Student: The target is a PIN domain-containing protein from Propionibacteriaceae, possibly just one domain of it: MFPDTTVLINFALVDEMPLLGQLVANNGSWCGTVASECDDQASKQGLPHMRDAHDIFGEPLRLETPAEFVNFRLNQDFFRQASTNPDATHAGESETLAILTSRSIKSVVVSDDEGVPLRLANLDVSPTIQATTSWHFFRVAYWKGHITETRLWEIRRILLGKKRGCPDEVRDRARFAEWIKPPS

The starting minibinder is: MSETTRQLLQHAFPDNIKFLKRLIARYERLKKDGSKEAKKDAKKVKRWIKAFFKYIQPEAVLLSQ

Predicted complex (target, then binder):
Amino acid sequence: MFPDTTVLINFALVDEMPLLGQLVANNGSWCGTVASECDDQASKQGLPHMRDAHDIFGEPLRLETPAEFVNFRLNQDFFRQASTNPDATHAGESETLAILTSRSIKSVVVSDDEGVPLRLANLDVSPTIQATTSWHFFRVAYWKGHITETRLWEIRRILLGKKRGCPDEVRDRARFAEWIKPPS
Amino acid sequence: MSETTRQLLQHAFPDNIKFLKRLIARYERLKKDGSKEAKKDAKKVKRWIKAFFKYIQPEAVLLSQ
Repeated sequence: MFPDTTVLINFALVDEMPLLGQLVANNGSWCGTVASECDDQASKQGLPHMRDAHDIFGEPLRLETPAEFVNFRLNQDFFRQASTNPDATHAGESETLAILTSRSIKSVVVSDDEGVPLRLANLDVSPTIQATTSWHFFRVAYWKGHITETRLWEIRRILLGKKRGCPDEVRDRARFAEWIKPPS
Repeated sequence: MSETTRQLLQHAFPDNIKFLKRLIARYERLKKDGSKEAKKDAKKVKRWIKAFFKYIQPEAVLLSQ
């Protein structure tokens, strides 16, 4: 599992970095740009527990080959076209996808950036690389019994209060109740 | 693959359908706009819709097994 920085911020904002570690276990990895962004945001937002990500995800992977640097640049160009903010660098997600695609790493990217699933679909990668969100990750934590429904409702309250992007379903109680129903 | 990874993927399809519906809505807004830039963006979003639809079909089959 490969995180982006927005996912790490969400888990830190709700004091659930230990939960993230438990869910990821020994199956996590990350890229150097995401690790650097994590450390910067830990300081800027006053979230020192974000640095626990180093213990969770380990030594970062970094771009190595000329092909990886080309793919990184192509990813940046795509994300600028898919984003309403064309001035953002998109470096974290661009490096992550460049490494995963160039090395054929079977993986899940955890990202709240809608450009990520679009880029993966556009690259026509096989089901080797897939995307999910921090919100689905919290919902799966609820389904596994790691957090209660009451805790998940409080998590949404904290994240909405911090102006974090969210699915429409968490904006009202009735839609939330339907959204969290276990699938079987 | 870890159990957590399996559960994340196994139950992603409703969210993927919702995302596809949002892409379609974006395409329709761009078509209604009708400007030169909106028409260019609409062609791009239409290609994204086709690519994303294809992308989620094999995933849904694999996860259902």

Where does it sit?

Tutor: Its first helix lies against the target's T132, H136, F137 and V140 and continues toward E114. Its second helix covers the target around L118 and A121. All structures and outcomes here are computed, not measured, with binding changes reflecting how a structure prediction model rates each variant's interface. Each mutant is compared with the template, the best design so far.

Student: What does L to F at position 8 do? That leucine, in the binder's first helix, nestles against the target's T132, H136, F137 and V140.

Tutor: Predicted affinity is lower. The ring keeps F137 and V140 and reaches the target's M1, but no longer packs against T132 or H136. The binder's T4 also leaves the target's L23, so the extra bulk probably shifts the helix.

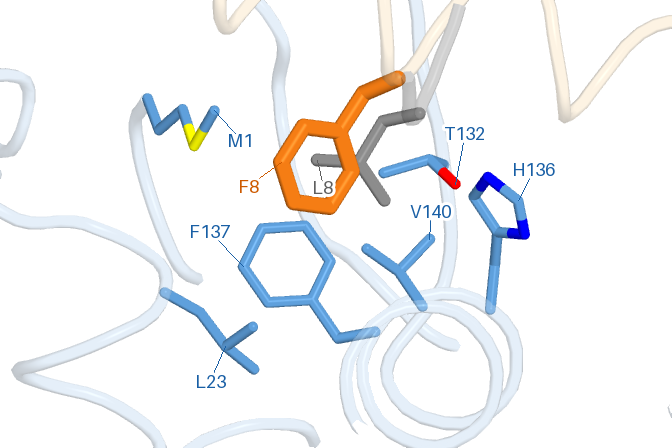
L to F at position 8 near the target's T132, H136, F137 and V140, with the old side chain gray, the new one orange and target residues blue. Only one of the repeated predictions is pictured each time, with dashes for its possible hydrogen bonds; the description keeps to bonds found in a majority of the models.

Student: In the second helix, the binder's F52 rests on the target's A121. What about F to L at position 52?

Tutor: Predicted affinity is far lower, and the model cannot place the binder with confidence. Leucine is hydrophobic too, but may lack the broad face needed to cover this surface.

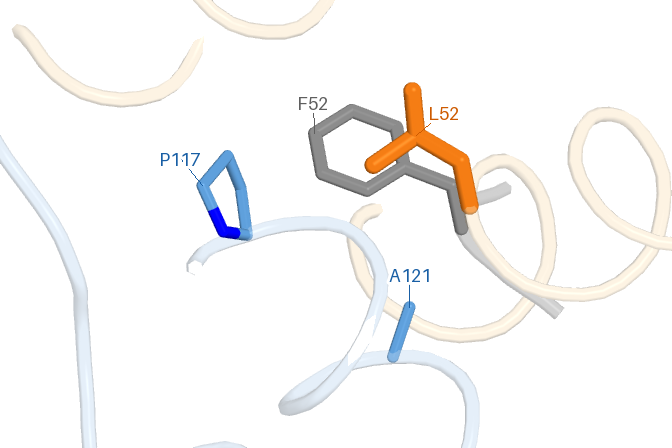
F to L at position 52, beside the target's P117 and A121.

Student: And F to E at position 52, replacing that same ring over A121?

Tutor: This also gives much lower predicted affinity and no reliable pose. Besides removing the ring, it presumably puts a charge against a nonpolar surface, where shedding water is costly.

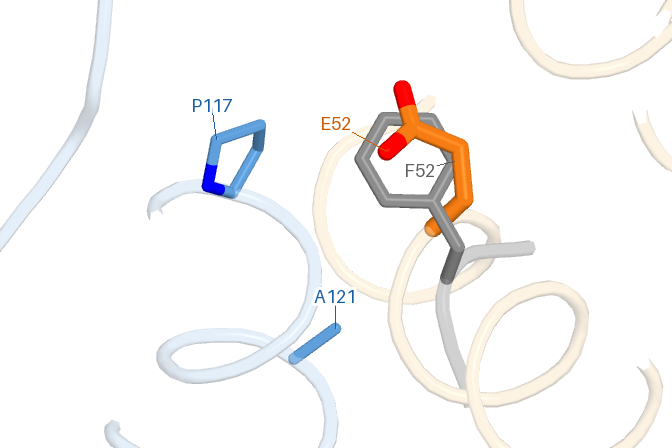
F to E at position 52, overlaid on the template's pose near the target's P117 and A121.

Student: The binder's T5 only grazes the target's M1 and V108. How does T to K at position 5 fare?

Tutor: Predicted affinity falls sharply, leaving the binding arrangement uncertain. A long, charged side chain may be hard to accommodate beside those hydrophobic residues, however little the threonine touches them.

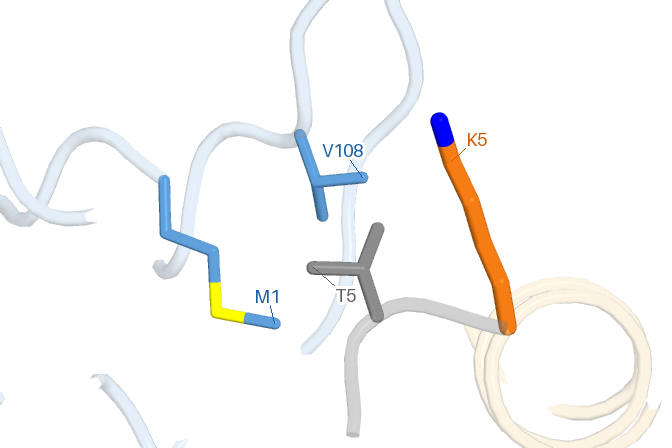
T to K at position 5, near the target's M1 and V108.

Student: Take F to Y at position 19. This first-helix ring lies against the target's E114, P117 and L118.

Tutor: The mutant has far lower predicted affinity and no dependable placement. Tyrosine adds only a hydroxyl, so perhaps that group finds neither room nor a hydrogen-bond partner.

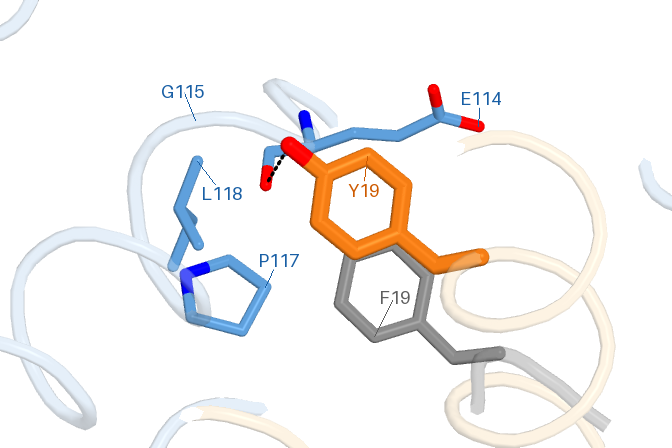
F to Y at position 19, with the target's E114, G115, P117 and L118.

Student: The binder's K54, in the second helix, forms a salt bridge with the target's D124. What happens with K to E at position 54?

Tutor: Predicted affinity is about the same, and the template stays. The glutamate makes no lasting contact with the target. The bridge is probably exposed to water, where such pairs often contribute little.

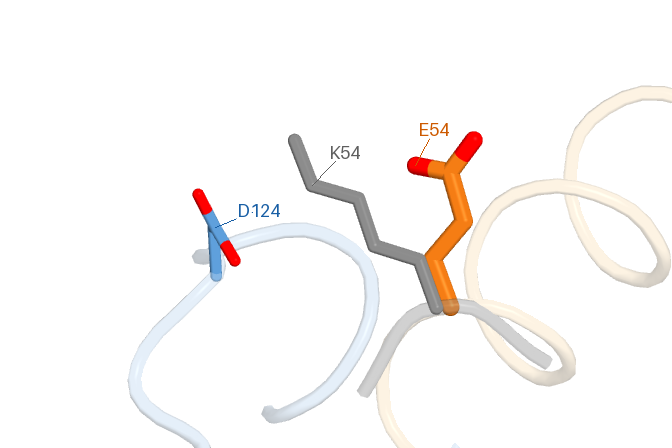
K to E at position 54, near the target's D124.

Student: On that helix, K44 hydrogen bonds to the backbone of the target's Q81. How about K to N at position 44?

Tutor: That lowers predicted affinity. Asparagine has no stable contact there, likely being too short. The binder's W48 now touches Q81, while its Q7 loses a hydrogen bond to the target's K144, so the effect may extend beyond the one position.

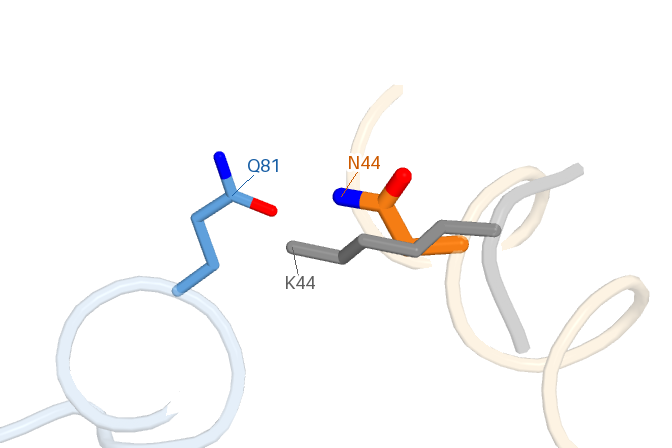
K to N at position 44, near the target's Q81.

Student: What of F to L at position 19, where the ring meets the target's E114, P117 and L118?

Tutor: Predicted affinity is lower. Leucine touches only E114, suggesting that it cannot span the nonpolar patch of P117 and L118. Contacts also rearrange further along the helix, where the binder's Q7 lets go of the target's K144.

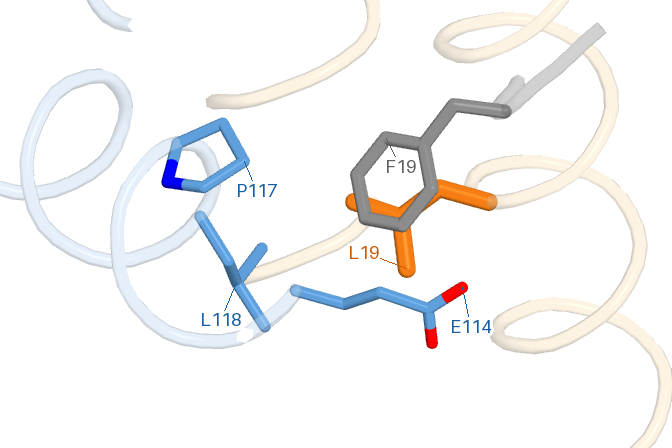
F to L at position 19, with the target's E114, P117 and L118.

Student: And F to M at position 19, against those same residues?

Tutor: Here predicted affinity drops a long way, and no convincing pose emerges. A flexible chain may be a poor substitute for a flat ring. Together with tyrosine and leucine, this points to a close fit for phenylalanine.

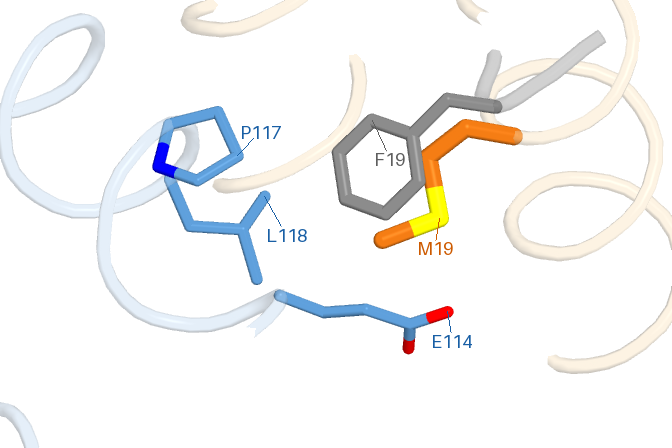
F to M at position 19, overlaid on the template's pose by the target's E114, P117 and L118.

Student: The binder's Q7 both leans on and hydrogen bonds to the target's K144. What does Q to L at position 7 give?

Tutor: It gives lower predicted affinity. Leucine contacts the target's V140 and K144, but its side chain cannot hydrogen bond. The binder's T4 takes up a bond to K144 and loses its own to the backbone of the target's L23, while the binder's K44 loses its bond to Q81. The added hydrophobic contact apparently does not compensate.

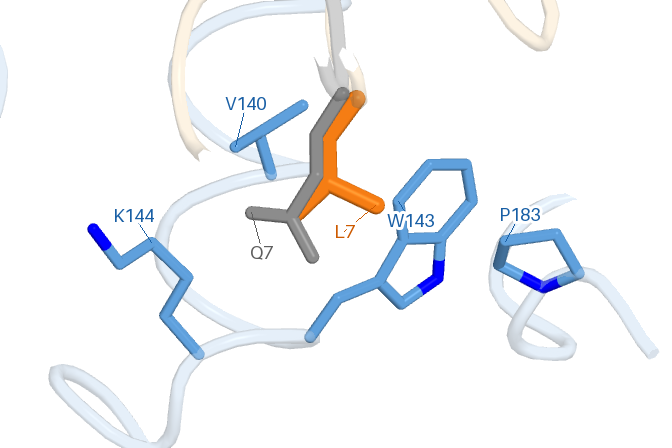
Q to L at position 7, near the target's V140, W143, K144 and P183.

Student: Consider A to M at position 51, where the binder's alanine sits against the target's A121.

Tutor: Predicted affinity goes down. Methionine keeps A121 and adds the target's N122, so the contacts alone do not explain the loss. A small residue may simply let the helices sit closer.

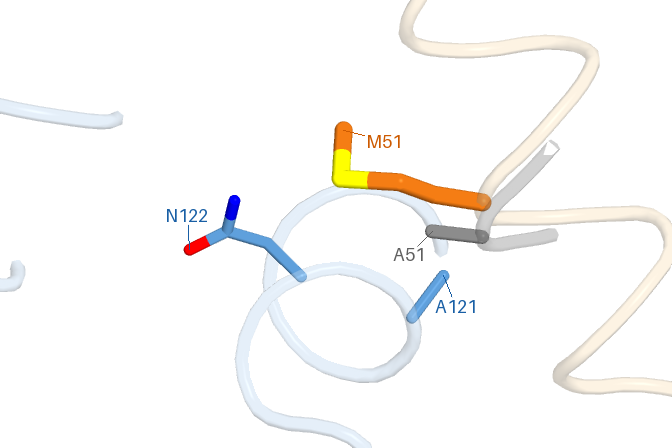
A to M at position 51, beside the target's A121 and N122.

Student: The binder's H11 lies against the target's W143 and P183. What about H to F at position 11?

Tutor: Predicted affinity is essentially unchanged, so the template stands. Phenylalanine touches the same residues, which suggests that histidine's polar atoms add little in this arrangement.

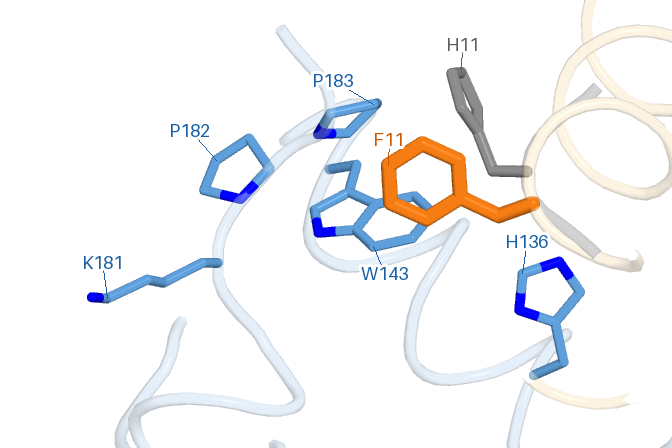
H to F at position 11, near the target's H136, W143 and P183.

Student: How does F to V at position 52 do, at the ring covering the target's A121?

Tutor: Predicted affinity is much lower, with no trustworthy pose. Valine is small and poorly suited to helices, but since leucine and glutamate fare similarly, the missing ring is the likeliest common cause.

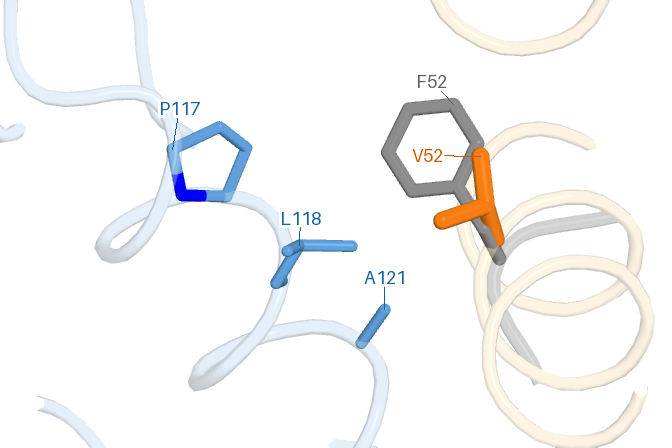
F to V at position 52, with the target's P117, L118 and A121.

Student: P58, in the binder's second helix, has no persistent contact with the target. What does P to D at position 58 do?

Tutor: Predicted affinity is far higher, and this mutant becomes the template. Aspartate touches the target's S126 and hydrogen bonds to it, despite the like charge of the target's D124 nearby. The first helix adjusts too: the binder's T4 trades the target's L23 for K144, and its Q7 reaches W143. The new bond probably helps, as may removing a proline, which lacks the backbone NH for helical hydrogen bonding. This mutant cannot separate those effects.

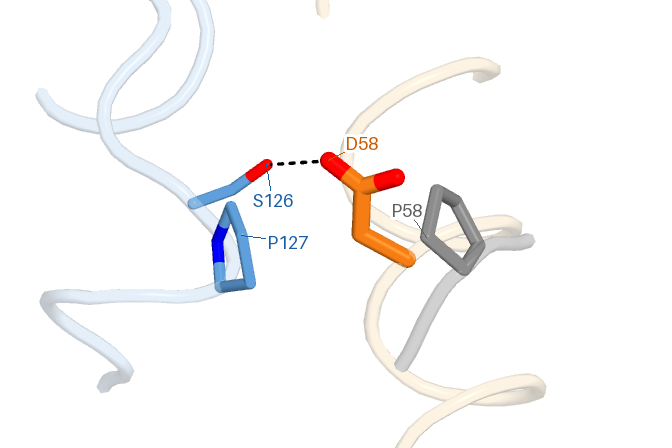
P to D at position 58, near the target's S126 and P127.

Student: In this template, H11 contacts the target's H136 and R139, with a hydrogen bond to R139 and another from its backbone to H136. What happens with H to G at position 11?

Tutor: Predicted affinity is higher, so G11 joins D58 in the template. Glycine's backbone hydrogen bonds to both H136 and R139. The binder's A12 now touches the target's T132 and bonds through its backbone to H136, and its L9 contacts V108. Glycine usually destabilizes helices, but losing the side chain seems to let this one settle closer.

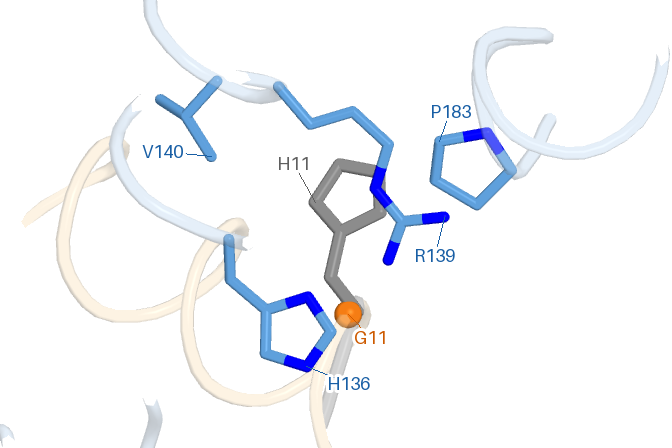
H to G at position 11, with the target's H136, R139, V140 and P183.

Student: What about L to F at position 8 on this template? The leucine still contacts the target's T132, H136, F137 and V140, and its backbone bonds to T132.

Tutor: Once again predicted affinity is lower. The ring touches the target's M1, F137 and V140, and the backbone bond moves to H136. The binder's D15 gains a salt bridge to R139, but its Q7 loses V140 and W143 and its L9 loses V108. Phenylalanine appears too bulky in either template.

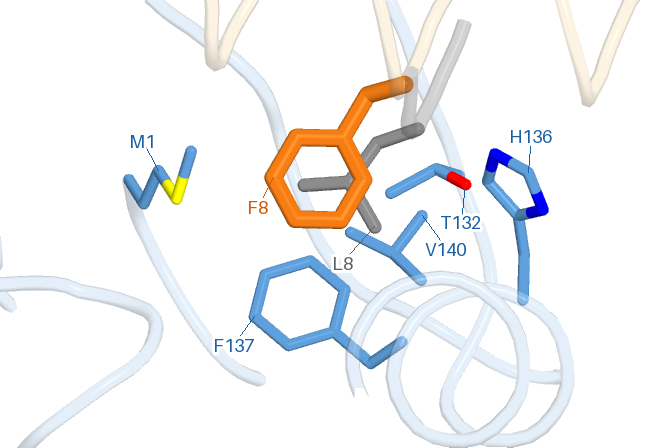
L to F at position 8, near the target's M1, T132, H136, F137 and V140.

Student: And L to R at position 8, in that same pocket by the target's F137 and V140?

Tutor: A large fall in predicted affinity follows, and the binder's position becomes uncertain. Arginine would likely force both length and charge into a snug, largely hydrophobic space.

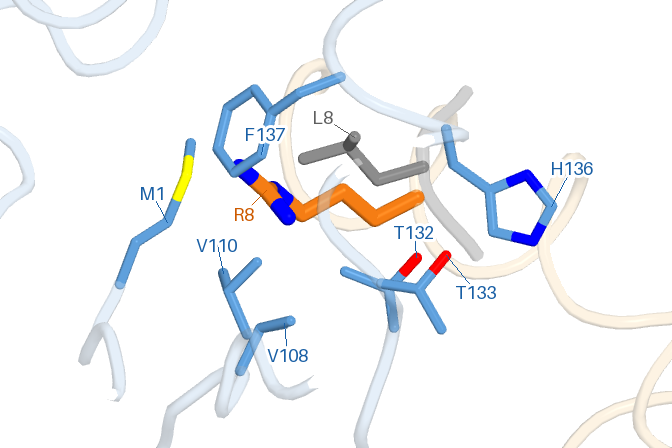
L to R at position 8, overlaid on the template's pose near the target's T132, H136 and F137.

Student: The binder's T5 now just brushes the target's V108. What does T to I at position 5 do?

Tutor: Predicted affinity holds about level, and the template keeps threonine. Isoleucine packs against V108 without a clear benefit. Given the lysine result, this spot seems to tolerate compact, uncharged side chains.

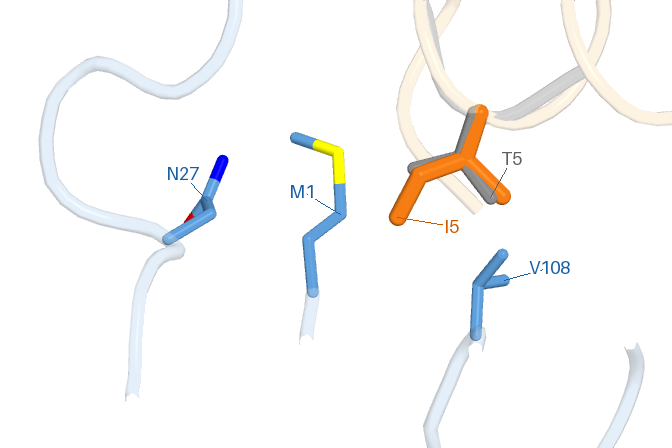
T to I at position 5, near the target's M1, N27 and V108.

Student: Which design comes out best overall?

Tutor: The one carrying P to D at position 58 and H to G at position 11. Its interface is confidently modelled, and its predicted affinity is far higher than the starting design's: MSETTRQLLQGAFPDNIKFLKRLIARYERLKKDGSKEAKKDAKKVKRWIKAFFKYIQDEAVLLSQ

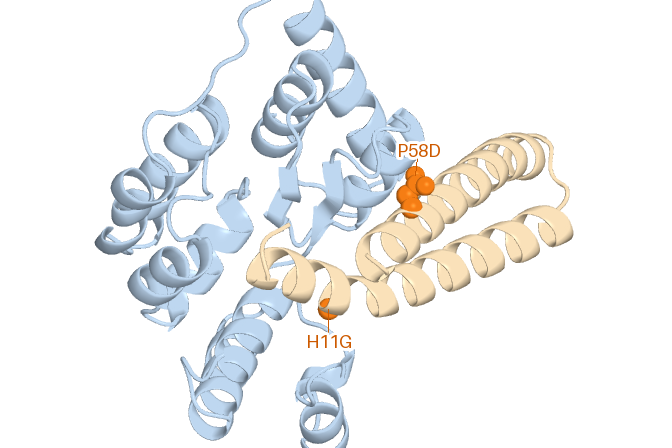
The final complex, with the target pale blue, the binder pale orange and side chains that differ from the start as orange spheres.

Student: So what does this target want from a binder?

Tutor: The predictions favor closely fitted hydrophobic side chains: leucine at binder position 8, against the target's T132, H136, F137 and V140, and phenylalanines at 19 and 52, around the target's L118. The binder's W48 and Y55 also cover that region, though no mutant tests them.

They favor glycine at 11, where the backbone meets the target's H136 and R139, and alanine at 51, facing A121. Among polar residues, they favor aspartate at 58 for the target's S126, glutamine at 7 for K144 and lysine at 44, although its bond to Q81 is absent from the final model. The charge at 54 seems to matter little.

They argue against proline at 58, extra bulk at 8 or 51, lysine at 5, arginine at 8, and replacing the phenylalanine at 19 or 52, where even similar side chains lower predicted affinity.